Mutations in a minibinder against a bacterial winged helix-turn-helix regulator

The target was a bacterial winged helix-turn-helix transcriptional regulator, or possibly one domain of it.

Target sequence: MSCHDPEKLKQVLIWIGVANQLTTARFNQLMTESSLPLPQFTMLNHFSRDPRQARTITQLASAFQANQPAITKTVQHLIKKGYLDVQVSQEDKRVKYHSITALGLEAHQKAISCILPDAQLIFSEWSPEEIDAIHHSLFRLKNWLDDHRDTVVGNNNEA

Starting minibinder sequence: SKENKAIRQELEKHIKAAYKMLKEAIDNGEEELFVQMLARQLAFLAALYEMAEGTAEEVEEIMNQ

The two are predicted to dock like this:
């Protein structure tokens, strides 16, 4: 039976929300020394997962669930810093592809070097088994949510 | 319930912190993407407060503190 305790499911969602707020506040404090504001770090992190993959503004807006003007402004900041390149598509000159530069990868790695010692502190009393469990569970959740963005229960009620 | 009351009390401080951070980001002219991220976090925390048997009026009162 896959019907879980509703109270436990609520608590899981609540702690995800609370942990997100707390880590955002914490990372914002850590970024004060890097000259890389949190939204710029988050965007470089996205590119760093596959540095060879170029992305359009539309793809980035979908990935971050944000509107295109906000994405464009952050991308423009990163281009000015030399952290992203932009190239116009040969097939359609209205399409622009963005990719991370070597300088952008270096900036991202520097920011990570500030974050990792703090992450070790945060989890300092966790066992390796606890780390493995949360890593596995969050990865499963992330993949399911990414794969099912358009299939929420309420949207299937024949609107 | 007693568990939901404890959760609401915990969420109250996080809602206050999220609202403060959002307000400061707006006042400081921070990047729009950051402001949108913070607004979404606050909205999610508010929804969680209501899932824990809170009301929208209580959330607004928390933010006005």
């Amino acid at each position: 039976m896959s019907c879980h305790d509703p109270e436990k499911l609520k608590q899981v969602l609540i702690w995800i929300g609370v942990a997100n707020q707390l880590t955002t506040a914490r990372f914002n404090q850590l970024m004060t020394e890097s000259s890389l504001p949190l939204p710029q770090f988050t965007m470089l992190n996205h590119f760093s997962r596959d540095p060879r993959q170029a992305r359009t503004i539309t793809q980035l807006a979908s990935a971050f669930q944000a509107n295109q003007p906000a994405i464009t402004k952050t991308v423009q900041h990163l281009i000015k810093k030399g952290y992203l390149d932009v190239q116009v598509s040969q097939e359609d000159k209205r399409v622009k592809y963005h990719s991370i530069t070597a300088l952008g990868l270096e900036a991202h790695q520097k920011a990570i070097s500030c974050i990792l010692p703090d992450a070790q502190l945060i989890f300092s009393e966790w066992s390796p088994e606890e780390i493995d469990a949360i890593h596995h569970s969050l990865f499963r959740l992330k993949n399911w949510l990414d794969d099912h963005r358009d299939t929420v229960v309420g949207n299937n009620n024949e609107a | 319930s007693k568990e939901n009351k404890a959760i609401r009390q915990e969420l109250e401080k996080h809602i206050k912190a999220a609202y403060k951070m959002l307000k400061e980001a707006i006042d400081n002219g921070e990047e729009e993407l950051f402001v949108q991220m913070l607004a979404r976090q606050l909205a999610f925390l508010a929804a969680l407060y209501e899932m824990a048997e809170g009301t929208a009026e209580e959330v607004e009162e928390i933010m006005n503190q």

All structures here were predicted, and every verdict on binding was computed from their interfaces rather than measured.

The first step, Arg40Thr in the binder's second helix, was predicted to be damaging. Arg40 had hydrogen-bonded to the backbone of target Phe64 and Gln65 and rested against Gln65. The threonine variant could not be placed reliably on the target, so its contacts were unknown, though a short, branched side chain may have been unable to reach this patch. The starting design remained the current lead.

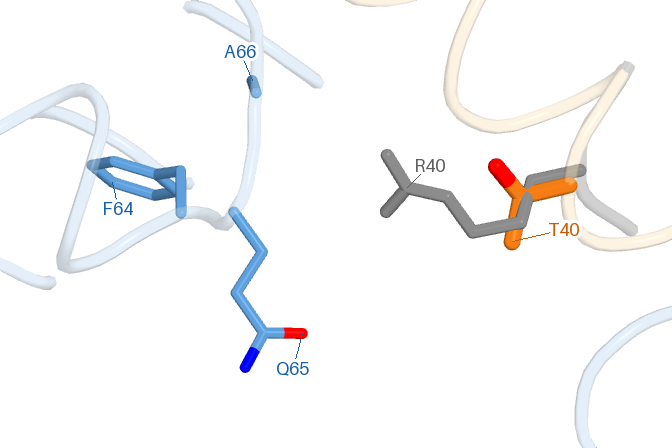
Arg40Thr beside target Phe64, Gln65 and Ala66, with the old side chain in gray, the new one in orange and target residues in blue. Each close-up shows one of several predicted models, with close polar atoms joined by dashes; some don't hold up in repeat predictions, and the text doesn't count them.

Ala18Asn, in the first helix, was predicted to be tolerated. Alanine had only grazed target Gln21, whereas asparagine packed against it, and binder Leu45 lost its contact with target Val18. The gain and loss may have offset each other, and the mutation was not kept.

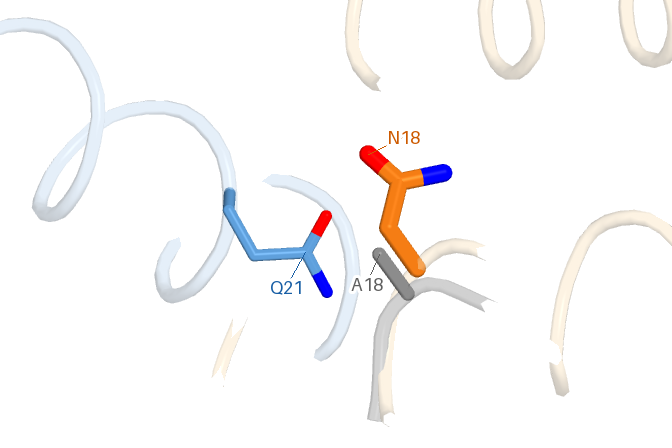
Ala18Asn shown with target Gln21.

For Leu45Ile, in the second helix, the predicted effect was neutral. Leucine had lain against target Val18 and Gln21, and isoleucine retained only Gln21. Binder Met37 replaced Phe34 against target Leu38, while binder Leu11 came away from target Ile14. The hydrophobic packing seemed to shift without improving, and the current lead stayed.

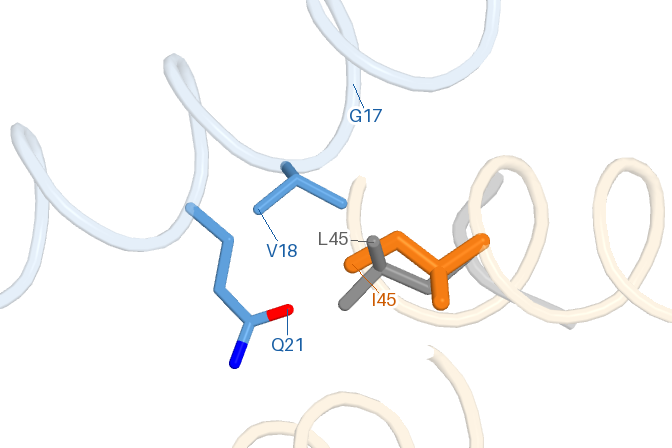
Leu45Ile with target Gly17, Val18 and Gln21.

The next step, Glu31Leu in the loop between the binder's helices, had a negative predicted effect. Glutamate had packed against target Pro39, Gln40 and His77 and hydrogen-bonded to Gln40 and Thr74. The variant's modelled position was too uncertain to read contacts from, but a leucine side chain cannot form those bonds, which was a plausible cause. Glu31 was retained.

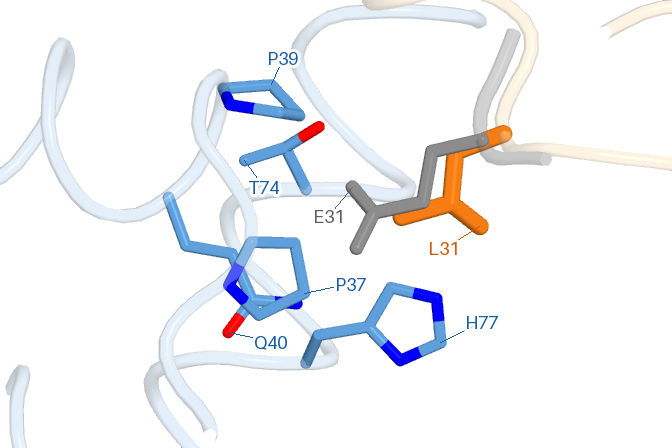
Glu31Leu overlaid on the earlier design's pose, with target Pro37, Pro39, Gln40, Thr74 and His77.

Glu31Ser, at the same position, was also predicted to be damaging and was dropped. Again, no dependable arrangement of the complex emerged. Serine can hydrogen-bond but is short and uncharged, so polarity alone seemed insufficient to replace glutamate between target Gln40 and Thr74.

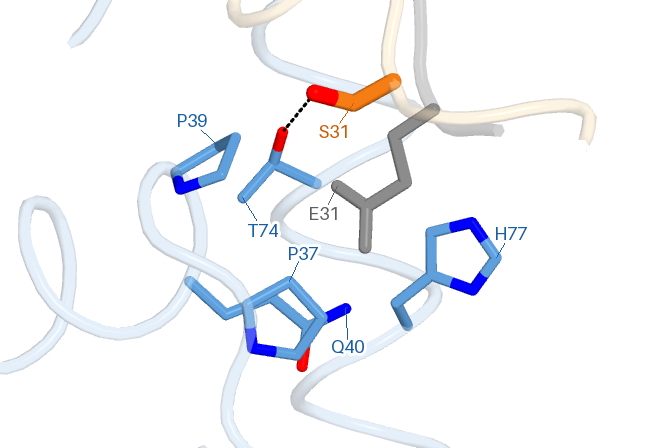
Glu31Ser with target Pro37, Pro39, Gln40, Thr74 and His77.

Gln41Asn, in the second helix, was predicted to be strongly advantageous. Glutamine had packed against target Asn20 and Thr24 but hydrogen-bonded only to Thr24, whereas asparagine bonded to both. Shortening the side chain by a methylene probably set the amide at a better distance from these polar residues, which lie a turn apart on a target helix. This variant became the current lead.

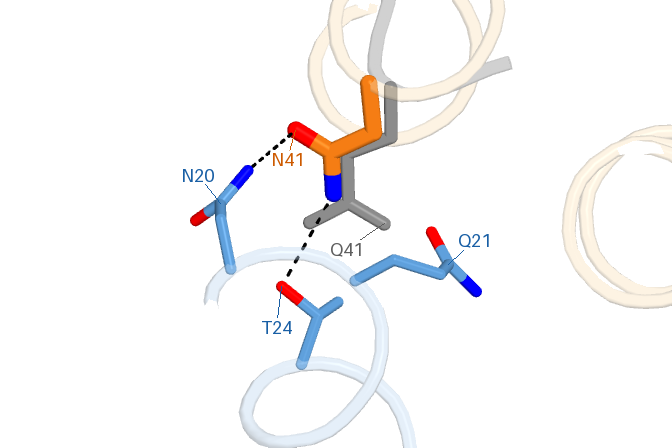
Gln41Asn beside target Asn20, Gln21 and Thr24.

With Leu33Phe, early in the second helix, the predicted effect was negative. Leucine had sat against target Pro39, Ile71 and Thr74. Phenylalanine kept Pro39 and Ile71 and reached Phe64 and Ala66, but left Thr74. Binder Glu32 gained a salt bridge to target Lys73, while binder Glu31 lost its packing against target Gln40 and binder Asn41 its hydrogen bond to target Thr24. The bulkier ring may have nudged the binder away from contacts worth more than the new ones. Leu33 stayed.

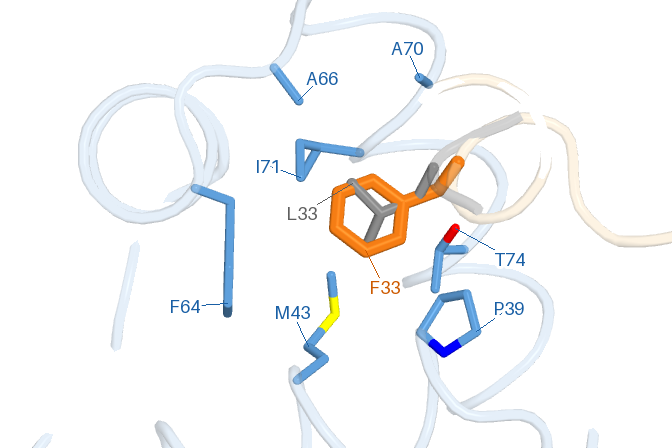
Leu33Phe among target Pro39, Met43, Phe64, Ala66, Ala70, Ile71 and Thr74.

Leu48Gly, farther along the second helix, had a large positive predicted effect. Leucine had packed against target Leu13 and Ile14, while glycine hardly reached Ile14. Binder Glu3 gained a hydrogen bond to target Gln11, and binder Gln36 lost one to the backbone of target Asn67. Giving up hydrophobic packing and putting glycine in a helix are usually costly, and the contacts did not fully explain the result. Removing bulk perhaps let this end of the binder settle better. The mutation joined Gln41Asn in the current lead.

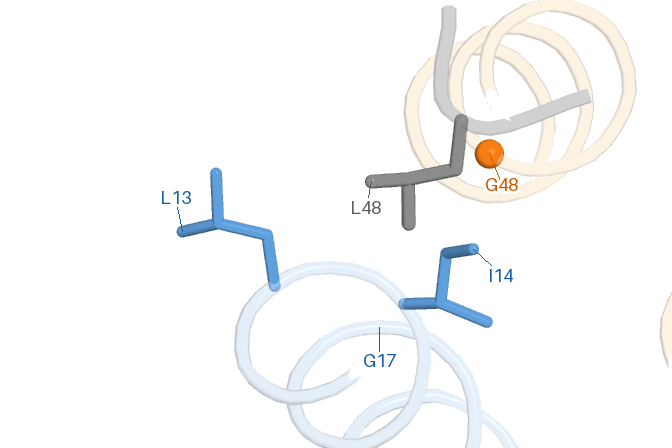
Leu48Gly with target Leu13, Ile14 and Gly17.

Phe34Leu, in the second helix, was predicted to be tolerated. The ring had touched target Asn28, Leu38 and Pro39, and leucine held on to Pro39 alone. This suggested that the ring's wider reach was dispensable, but with no gain the mutation was not adopted.

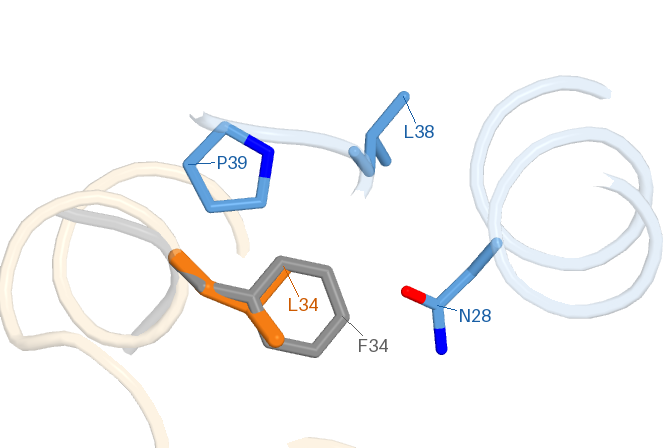
Phe34Leu beside target Asn28, Leu38 and Pro39.

Glu50Ile, late in the second helix, was predicted to be advantageous. Neither residue made a consistent contact with the target, so the interface offered no direct explanation. Removing a negative charge or altering the binder's own packing might have contributed. The mutation was carried forward with Gln41Asn/Leu48Gly.

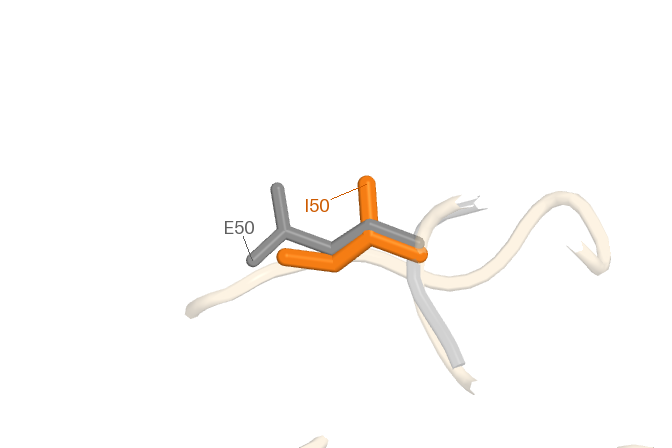
Glu50Ile, with no target residue near enough to be drawn.

In the first helix, Leu11Glu had a negative predicted effect. Both side chains packed against target Ile14, but in the variant binder Met21 no longer met target Thr24. A carboxylate is costly to shield from water, and it probably suited the nonpolar Ile14 less well than leucine had. The current lead kept Leu11.

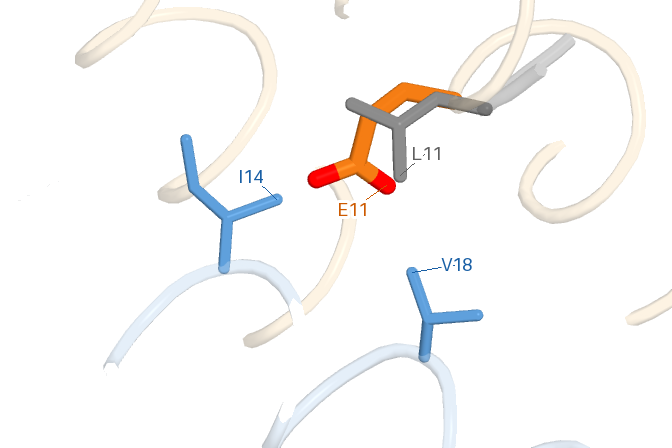
Leu11Glu with target Ile14 and Val18.

The predicted effect of Ala17His, also in the first helix, was neutral. Alanine had brushed target Gln21, and histidine made only glancing contact with Gln21 and Ala25. Binder Met21 lost its packing against target Thr24 and Asn28, which suggested that losing the Thr24 contact need not be harmful in itself. The mutation was left out.

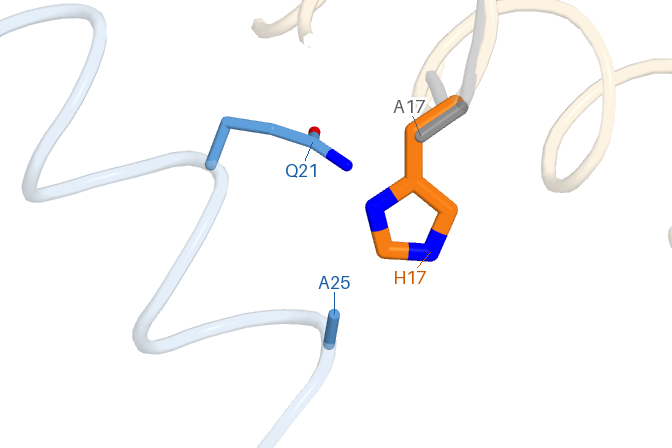
Ala17His near target Gln21 and Ala25.

Glu31Asn, back in the binder's loop, was predicted to be severely damaging. Asparagine preserved the packing against target Pro39 and the hydrogen bond to Thr74, but gave up glutamate's contacts with Gln40 and His77. Binder Met21, Phe34 and Met37 also parted from target Thr24, Asn28 and Pro39, respectively. Together with the leucine and serine results, this pointed to a need for glutamate's reach combined with its hydrogen bonding, and possibly its charge. The current lead was unchanged.

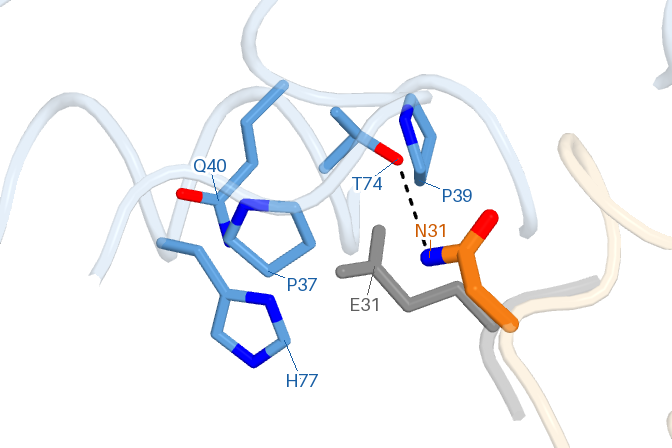
Glu31Asn with target Pro37, Pro39, Gln40, Thr74 and His77.

The next step, Arg40His in the second helix, was predicted to be tolerated. In the current lead, arginine hydrogen-bonded to the backbone of target Gln65, a residue that histidine only skimmed. That bond therefore appeared inessential here. Threonine's earlier result might have reflected its small size, its weaker fit to a helix or the different design in which it was tried. Arg40 was retained.

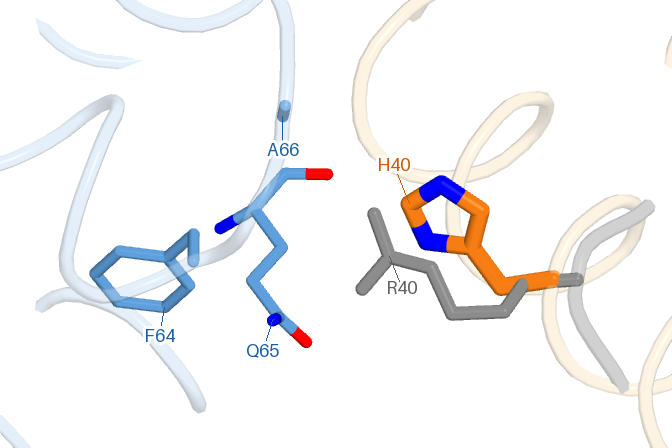
Arg40His beside target Phe64, Gln65 and Ala66.

Arg40Lys likewise had a neutral predicted effect. Lysine hydrogen-bonded to the backbone of target Phe64 instead of Gln65. One long, flexible donor apparently could stand in for another, and the current lead was not replaced.

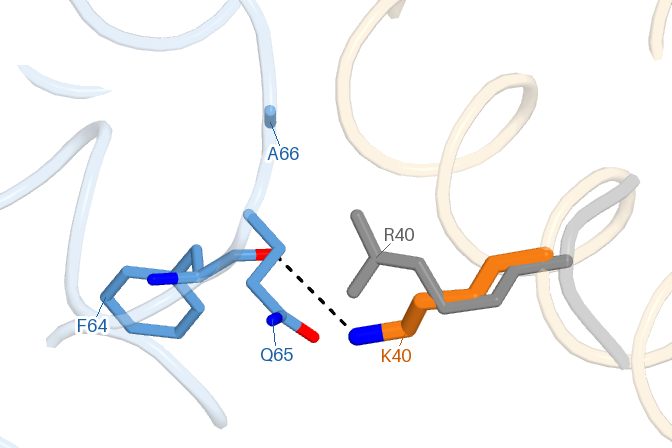
Arg40Lys beside target Phe64, Gln65 and Ala66.

Ala18Leu, in the first helix, was predicted to be damaging. Alanine by now packed against target Gln21, as did leucine. Binder Gln36 gained a hydrogen bond to the backbone of target Asn67, binder Asn41 gained one to target Gln21, and binder Leu45 met target Gly17, while binder Met21 left target Thr24. These changes did not readily explain the outcome. Leucine's bulk or nonpolar character may have suited Gln21 less well than alanine or the previously tolerated asparagine. The mutation was discarded.

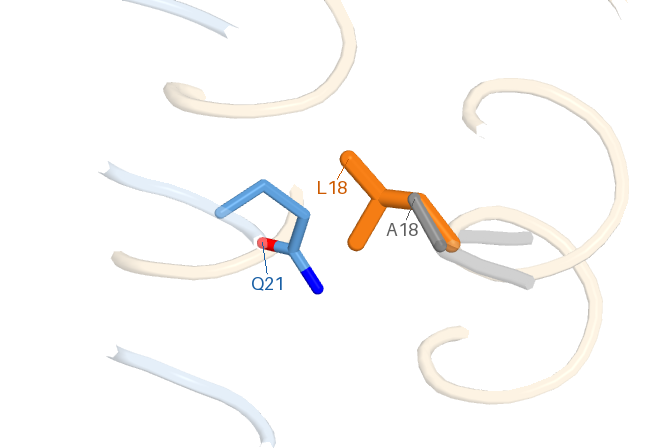
Ala18Leu shown with target Gln21.

The best design overall carried Gln41Asn/Leu48Gly/Glu50Ile. Relative to the start, the combination was predicted to be strongly advantageous, and its interface was modelled with confidence.

Final sequence: SKENKAIRQELEKHIKAAYKMLKEAIDNGEEELFVQMLARNLAFLAAGYIMAEGTAEEVEEIMNQ

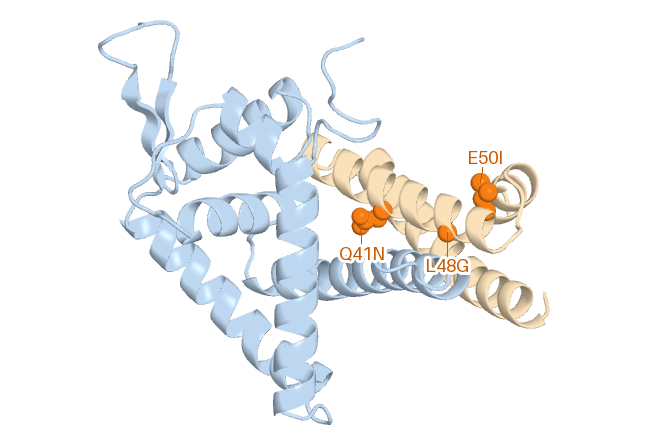
The whole final complex, with the target in pale blue, the binder in pale orange and the side chains that differ from the start as orange spheres.

Taken together, the predictions favored well-placed polar groups at binder positions 31 and 41. Glu31 linked target Gln40 and Thr74, and leucine, serine and especially asparagine were poorer there. Position 41 preferred the shorter amide of asparagine, bonded to target Asn20 and Thr24. The models also favored leucine over phenylalanine at position 33, against target Pro39, Ile71 and Thr74, and leucine over glutamate at position 11, against target Ile14. Glycine at 48 and isoleucine at 50 were preferred for less certain reasons.

The predictions allowed more freedom elsewhere in the binder, accepting histidine at 17, asparagine at 18, leucine at 34, histidine or lysine at 40 and isoleucine at 45. Binder Ile7, His14, Met21, Met37 and Phe44 were among the other residues packed into the final interface, but their preferences went untested. The changes to avoid, on these predictions, were shortening Glu31 or making it nonpolar, placing an acid at 11 or threonine at 40, and adding hydrophobic bulk at 18 or 33, even when that bulk brought new contacts.